# Side-chain swaps in a minibinder for a phosphoadenosine phosphosulphate reductase domain-containing protein

The target is a phosphoadenosine phosphosulphate reductase domain-containing protein from Alteromonadaceae.

Target sequence: MHSMVDICSLNDKYNNVAGEDIIRSILAEAKKPIATSKFGPNAESFIKLLSKLSPTLPIIWIDVVFDNQAFRENMHSLRQRYQLNVITLCASLDEINKYESGKIPPYDSPAFSVFQKTLKVQPFERFLAEYRPDYWLTDIRQNESDARRELNIFDLKGTGTVKVAPFARDTSLKHTQYRQATKHFNDVCKPSLNLECGLHGL

Starting binder sequence: MRFPITLYIEDEYVVIVIPNLDPSVKGFEVEVKLDGEPVASLPAGIKETEDARVERDENGNVVVYIKKEAFRRSNIEIEARPIKA

Modelled complex:
């Protein structure tokens, strides 16, 4: 089990370590690791790296069911290409039945927050509470979250899981290509397909 | 060979669905182990436990039910062997 002192030590130890080497070190120690991915337009580099370093690593993809066909197609494509161990995680049938295709709440409405919590956040919270992974790898970066809040590489979650963002401080010049890929994906897909951001508040 | 699975949590169970996606496969022989101990199988063999069960649904999918407490406290292994045509 990790304490807050242990997390501070981990952040200090890995502050200047390349993200790939962080993943190698964590996977060598982990007994029950997972990763998550939304399988969005920019997911492939992280996915490819994970598949190289740990071919059997469970990668949790949360299927929000509605208006997410582009994400589902990309998930299946990458799963086949890299032979990934993907676990698709869904809300319960009762939760899903509260919503209809084509009637997803407006993105900027309070009802959208409830939609995202019900179909994405709560299923993942239940999974963490029951599965209890020791490490959770994610591809969150400073540029994908509130830039005014410093993003730590390691965070201790309430269930005892250590969330690991190996690329949290990556400021590489690929930023322009990343933004262009995200823009194209959003132009082809409905805005509701951008449902990933709720997970990283956990 | 890793199987695509869908997992959801409902009531007191973690439910794991293994879809039968290969038309050359008639079904699966399945064994569920918790901490290395067999606790459920398809076809049903020895003593059924309260911690887990395995069923085949109407569409030929394998459905594994594991009690939440057992899922949380145990290492879980599911072995599925395809039965070819």

All structures here are computed models of the target with its binder, and every binding outcome is a prediction drawn from them.

## R2W + I5R

Q: How do tryptophan at binder loop position 2 and arginine at strand position 5 fare together?

A: The variant ranks better and becomes the parent sequence. W2 keeps the old arginine's contacts with target T56 and N85, adds L84 and hydrogen-bonds to the Q83 backbone. R5 gives up isoleucine's contact with target I87, keeps the backbone pairing with T88, and hydrogen-bonds to N85 and the V86 backbone. Either swap could be responsible.

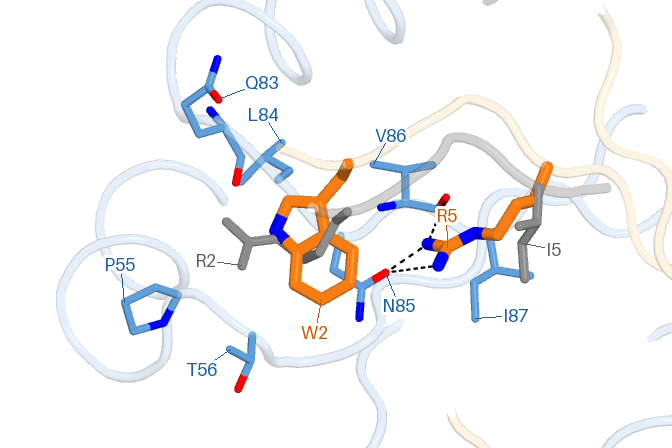
R2W + I5R near target T56, Q83, N85 and I87, with old side chains gray, new ones orange and target residues blue. Only one of the repeated predictions is pictured each time, with dashes for its possible hydrogen bonds; the description keeps to bonds found in a majority of the models.

## V15A

Q: What comes of trimming V15, in the binder's second strand, to alanine?

A: Computed binding goes up, and A15 is carried forward. Neither side chain steadily touches the target, so the effect is presumably indirect. Elsewhere, binder I9 gains contact with target E130, and binder N75 and I76 with Y131, while R5 loses its hydrogen bond to target N85.

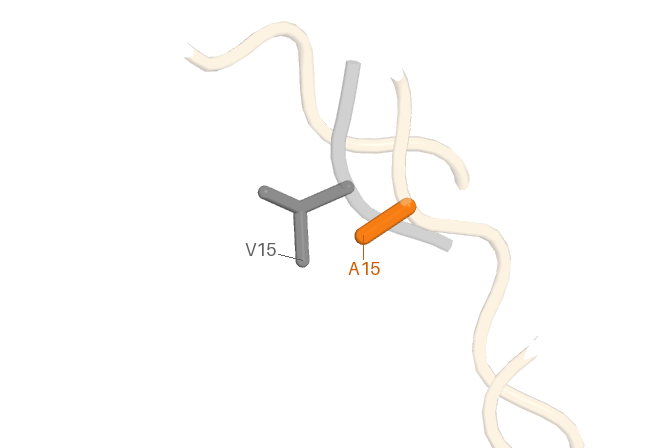
V15A, with no target residue close enough to draw.

## I9N

Q: Does asparagine suit position 9 of the binder's first strand?

A: I9N is predicted to bind far worse. Isoleucine lies against target R126, F127 and E130, whereas asparagine makes no lasting contact and the pose shifts. A polar amide is probably a poor match for the aromatic ring and side-chain carbons of this patch.

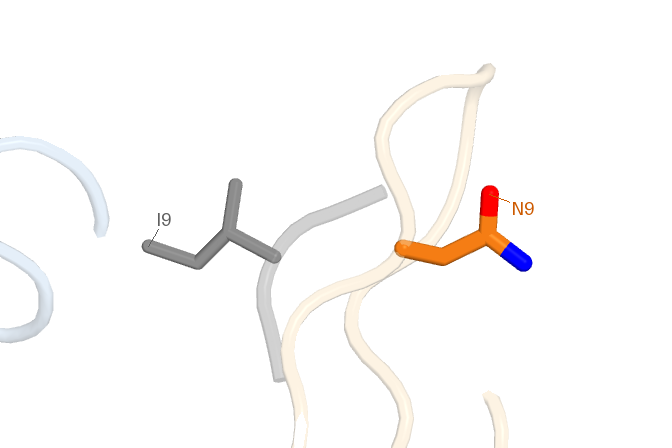
Close-up of I9N in the binder.

## R5L

Q: What happens with leucine at binder position 5?

A: The variant ranks worse. Leucine preserves the backbone pairing with target T88 but lacks the contact with I87 that arginine makes in this parent sequence. Arginine's longer, polar side chain may suit the edge of the target strand better.

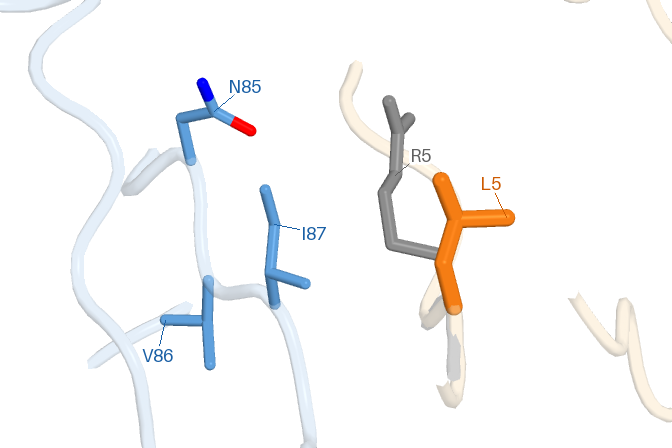
R5L beside target N85, V86 and I87.

## K68R

Q: Can arginine stand in for K68 in the binder's helix?

A: The swap is predicted to diminish binding sharply. The salt bridge to target E130 survives, but lysine's snug fit against that residue is lost. The pose shifts, and binder W2 loses contacts with target T56, R79 and Q83. Keeping the charge does not guarantee keeping the pose.

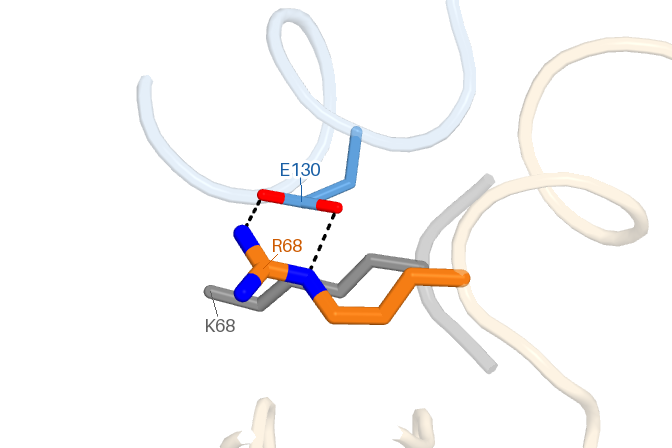
K68R beside target E130.

## F71N

Q: How does asparagine fare in place of the binder's helix residue F71?

A: Computed binding goes down steeply, and the variant has no reliable modeled pose. Phenylalanine nestles against target F127, E130 and Y131. A small polar side chain likely cannot cover this largely aromatic surface.

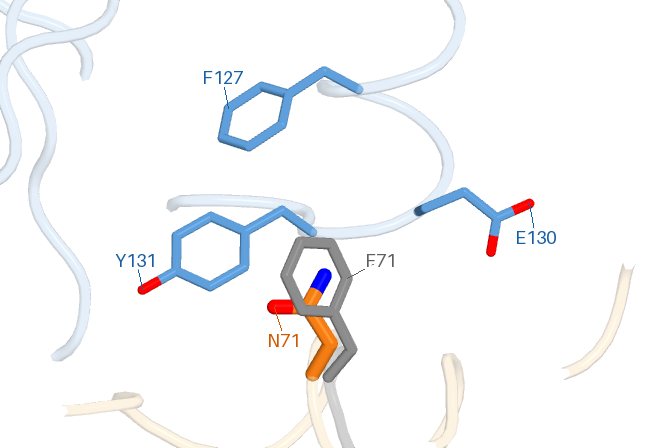
F71N with target F127, E130 and Y131.

## R72N + S74G

Q: What follows from asparagine at binder helix position 72 plus glycine at loop position 74?

A: This variant ranks far worse, with no dependable placement on the target. In the parent sequence, both residues hydrogen-bond through their backbones to target K32, and R72 also rests against R132. Asparagine's shorter reach or glycine's flexibility could be at fault, but the two effects cannot be separated.

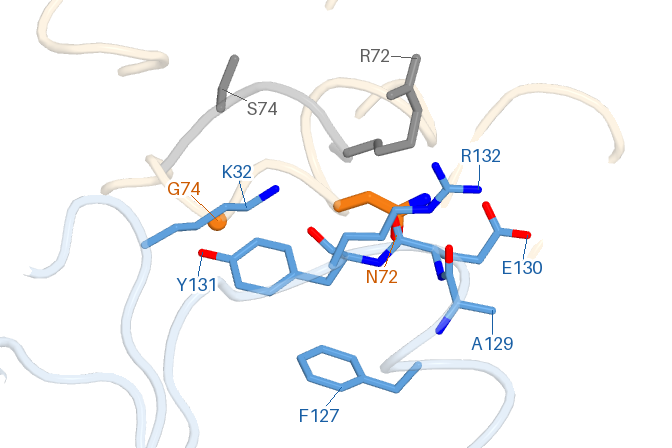
R72N + S74G with target K32, E130, Y131 and R132.

## R72A

Q: What does alanine do at binder position 72?

A: R72A is predicted to bind worse. The backbone hydrogen bond to target K32 remains, but contact with R132 disappears, as does the hydrogen bond from binder N75 to target Y131. The long side chain seems to be worth having, even with its positive charge close to that of R132.

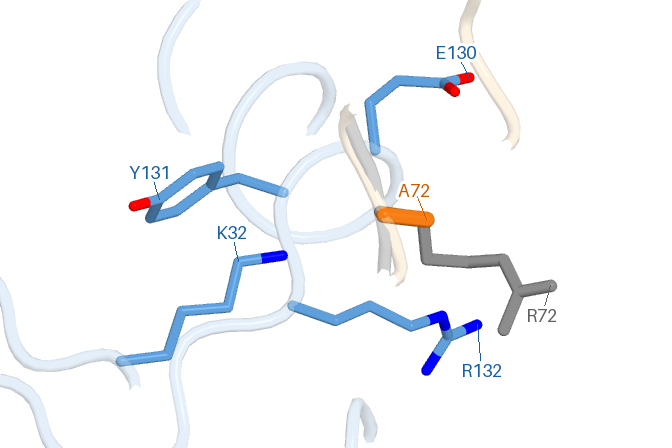
R72A near target K32, E130, Y131 and R132.

## I9L + K68Y

Q: How does the binder fare with leucine at strand position 9 and tyrosine at helix position 68?

A: The pair is predicted to diminish binding greatly, and the model cannot settle on a pose. Tyrosine cannot form lysine's salt bridge to target E130, while leucine changes the shape presented to R126, F127 and E130. Either or both may matter.

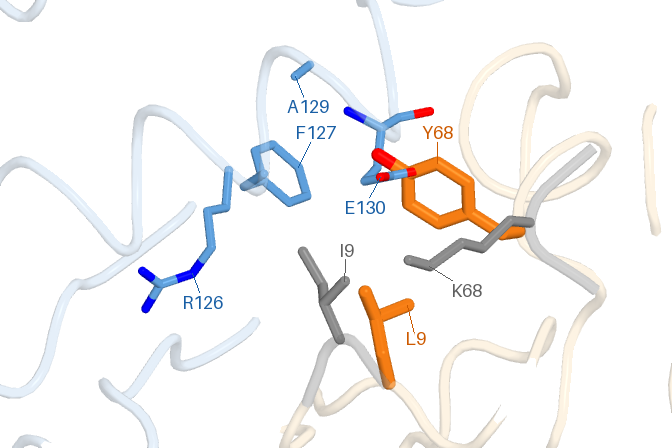
I9L + K68Y with target R126, F127 and E130.

## P19R

Q: What is the effect of replacing the binder's loop residue P19 with arginine?

A: P19R is predicted to boost binding and joins the parent sequence. Neither residue makes steady contact with the target, so the contacts leave this gain unexplained.

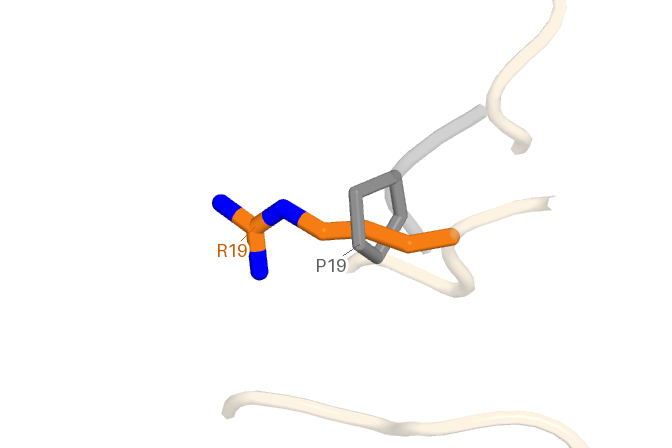
P19R, with no target residue within drawing range.

## P4E

Q: Does glutamate suit binder loop position 4?

A: Computed binding goes down. Proline leans on target R79; glutamate instead touches H76 and forms a salt bridge with the target's R72, but also sits near the negative D63. Binder W2 loses its hydrogen bonds to target R79 and Q83. Repulsion and a rearranged loop may outweigh the new salt bridge.

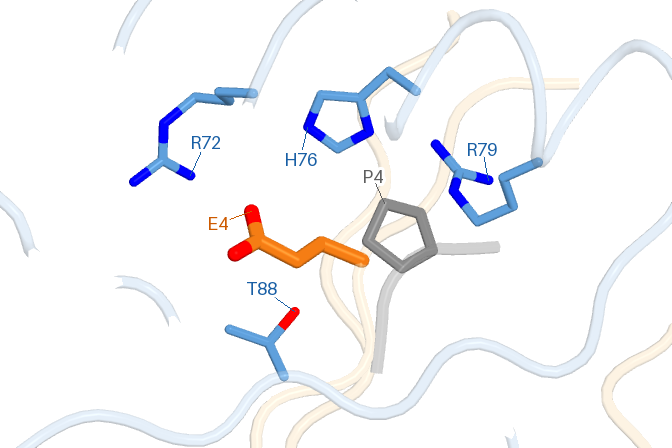
P4E among target R72, H76, R79 and T88.

## R73W

Q: What happens when the binder's helix residue R73 becomes tryptophan?

A: The variant ranks far worse. Both side chains only graze target K32, yet binder N75 loses its contacts with K32 and Y131, and binder I76 no longer rests on Y131. The bulky ring may disturb the segment that follows the helix.

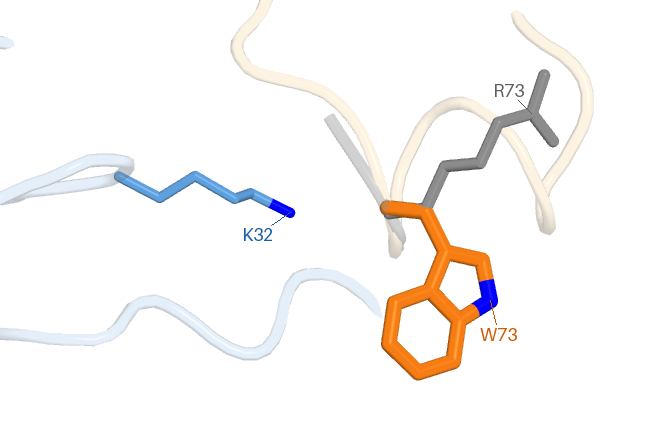
R73W near target K32.

## W2R + K68R

Q: How do arginines at binder positions 2 and 68 fare together?

A: The variant ranks about the same, and the parent sequence is kept. R2 retains contact with target R79 and Q83 but loses T56, L84 and N85, while R68 keeps the salt bridge to E130. The contacts do not explain why K68R is tolerated here after faring so badly alone. Its effect appears to depend on the surrounding sequence, which now includes R2 and R19.

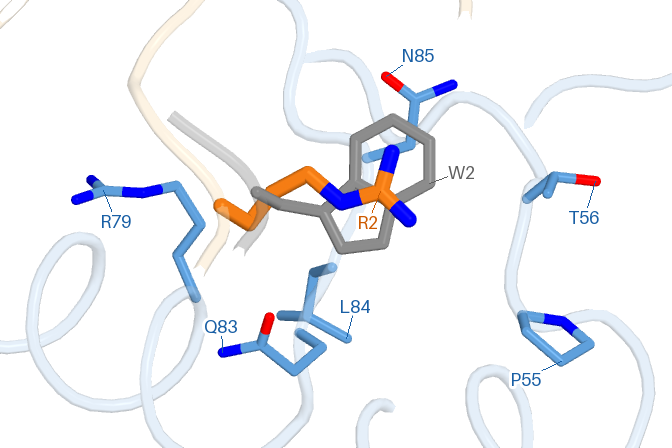
W2R near target T56, R79, Q83, L84 and N85.

## P4E + R5I

Q: What results from glutamate at binder position 4 alongside isoleucine at position 5?

A: The combination is predicted to bind far worse. E4 again bridges to the target's R72 and touches H76, and it adds a hydrogen bond to T88, while I5 rests against I87. However, the pose shifts and binder W2 loses its hold on target R79 and Q83. The new contacts apparently fail to compensate.

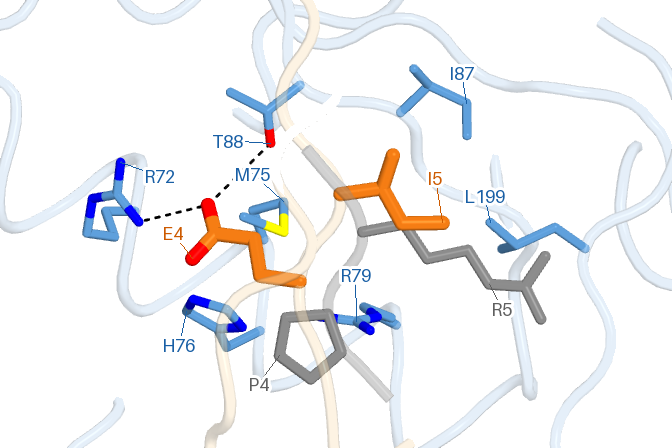
P4E + R5I among target R72, H76, R79, I87 and T88.

## R5I

Q: What does isoleucine at binder position 5 do by itself?

A: Computed binding goes down sharply. The backbone pairing with target T88 persists, but the binder adopts a different pose. Together with R5L, this suggests that arginine suits the position better than a branched hydrophobic residue, though no steady side-chain contact in this parent sequence shows why.

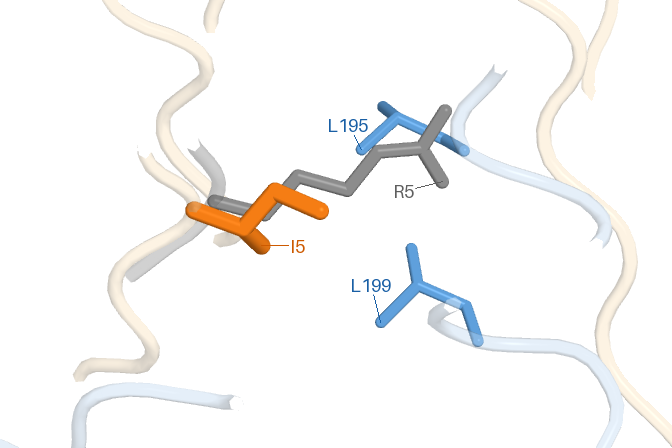
R5I with target L195 and L199.

## R72K

Q: Can lysine stand in for the binder's R72?

A: Computed binding is essentially unchanged, so R72 stays. In this parent sequence, arginine forms a salt bridge with target E130 and a hydrogen bond to the A129 backbone. Lysine loses both but lies against E130 and R132 and keeps the backbone bond to K32. Given the result with alanine, a long, positive side chain seems to matter more than those particular bonds.

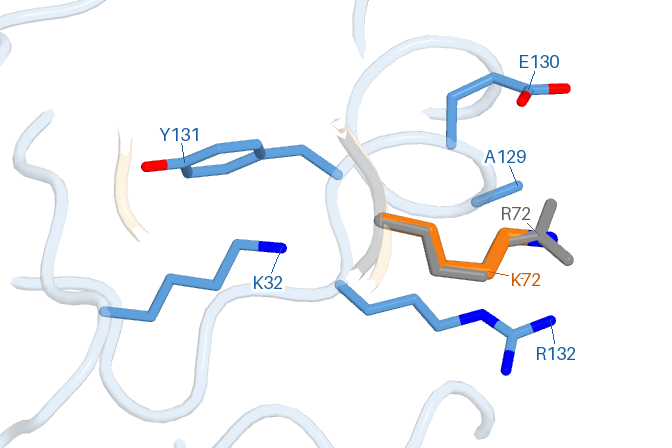
R72K with target K32, A129, E130 and R132.

## F71L

Q: How does leucine fare at binder position 71?

A: F71L ranks about level with the parent sequence and is not adopted. Leucine loses contact with target F127 but still covers E130 and Y131. Set beside F71N, this suggests that the site needs hydrophobic bulk but can do without an aromatic ring.

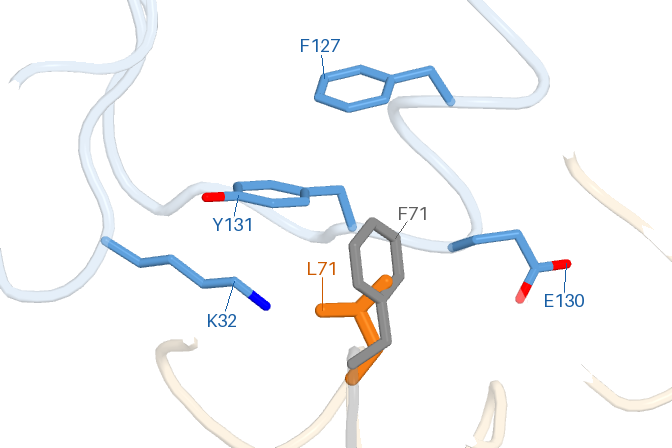
F71L near target K32, F127, E130 and Y131.

## The resulting design and what the target favors

The best design carries R2W, I5R, V15A and P19R. It ranks far better than the starting binder, and its interface is modeled with confidence.

Final binder sequence: MWFPRTLYIEDEYVAIVIRNLDPSVKGFEVEVKLDGEPVASLPAGIKETEDARVERDENGNVVVYIKKEAFRRSNIEIEARPIKA

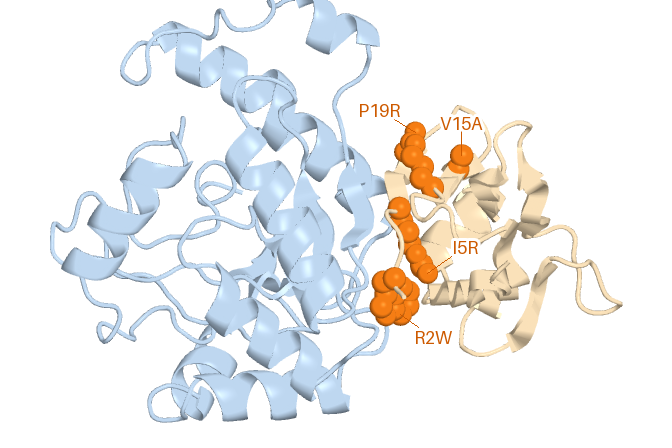
The whole final complex, with the target pale blue, the binder pale orange and side chains that differ from the start as orange spheres.

The predictions favor a binder whose first strand pairs with target T88 through the backbones of R5 and L7, with the L7 side chain against target I87, L89 and F127. Arginine is preferred at binder position 5 and proline at 4. Binder W2 spreads over target T56 and Q83 to N85, although arginine is tolerated there alongside K68R.

Against the target helix spanning R126 to Y131, the models favor isoleucine at binder position 9, a sizeable hydrophobic residue at 71, lysine as the safer choice at 68, and arginine or lysine at 72. Binder residues 74 to 76 add contacts with target K32 and Y131. Away from the interface, A15 and R19 are predicted to help.

The swaps to avoid, by these predictions, are asparagine at binder position 9 or 71, leucine or isoleucine at 5, glutamate at 4, alanine at 72, tryptophan at 73, and K68R on its own.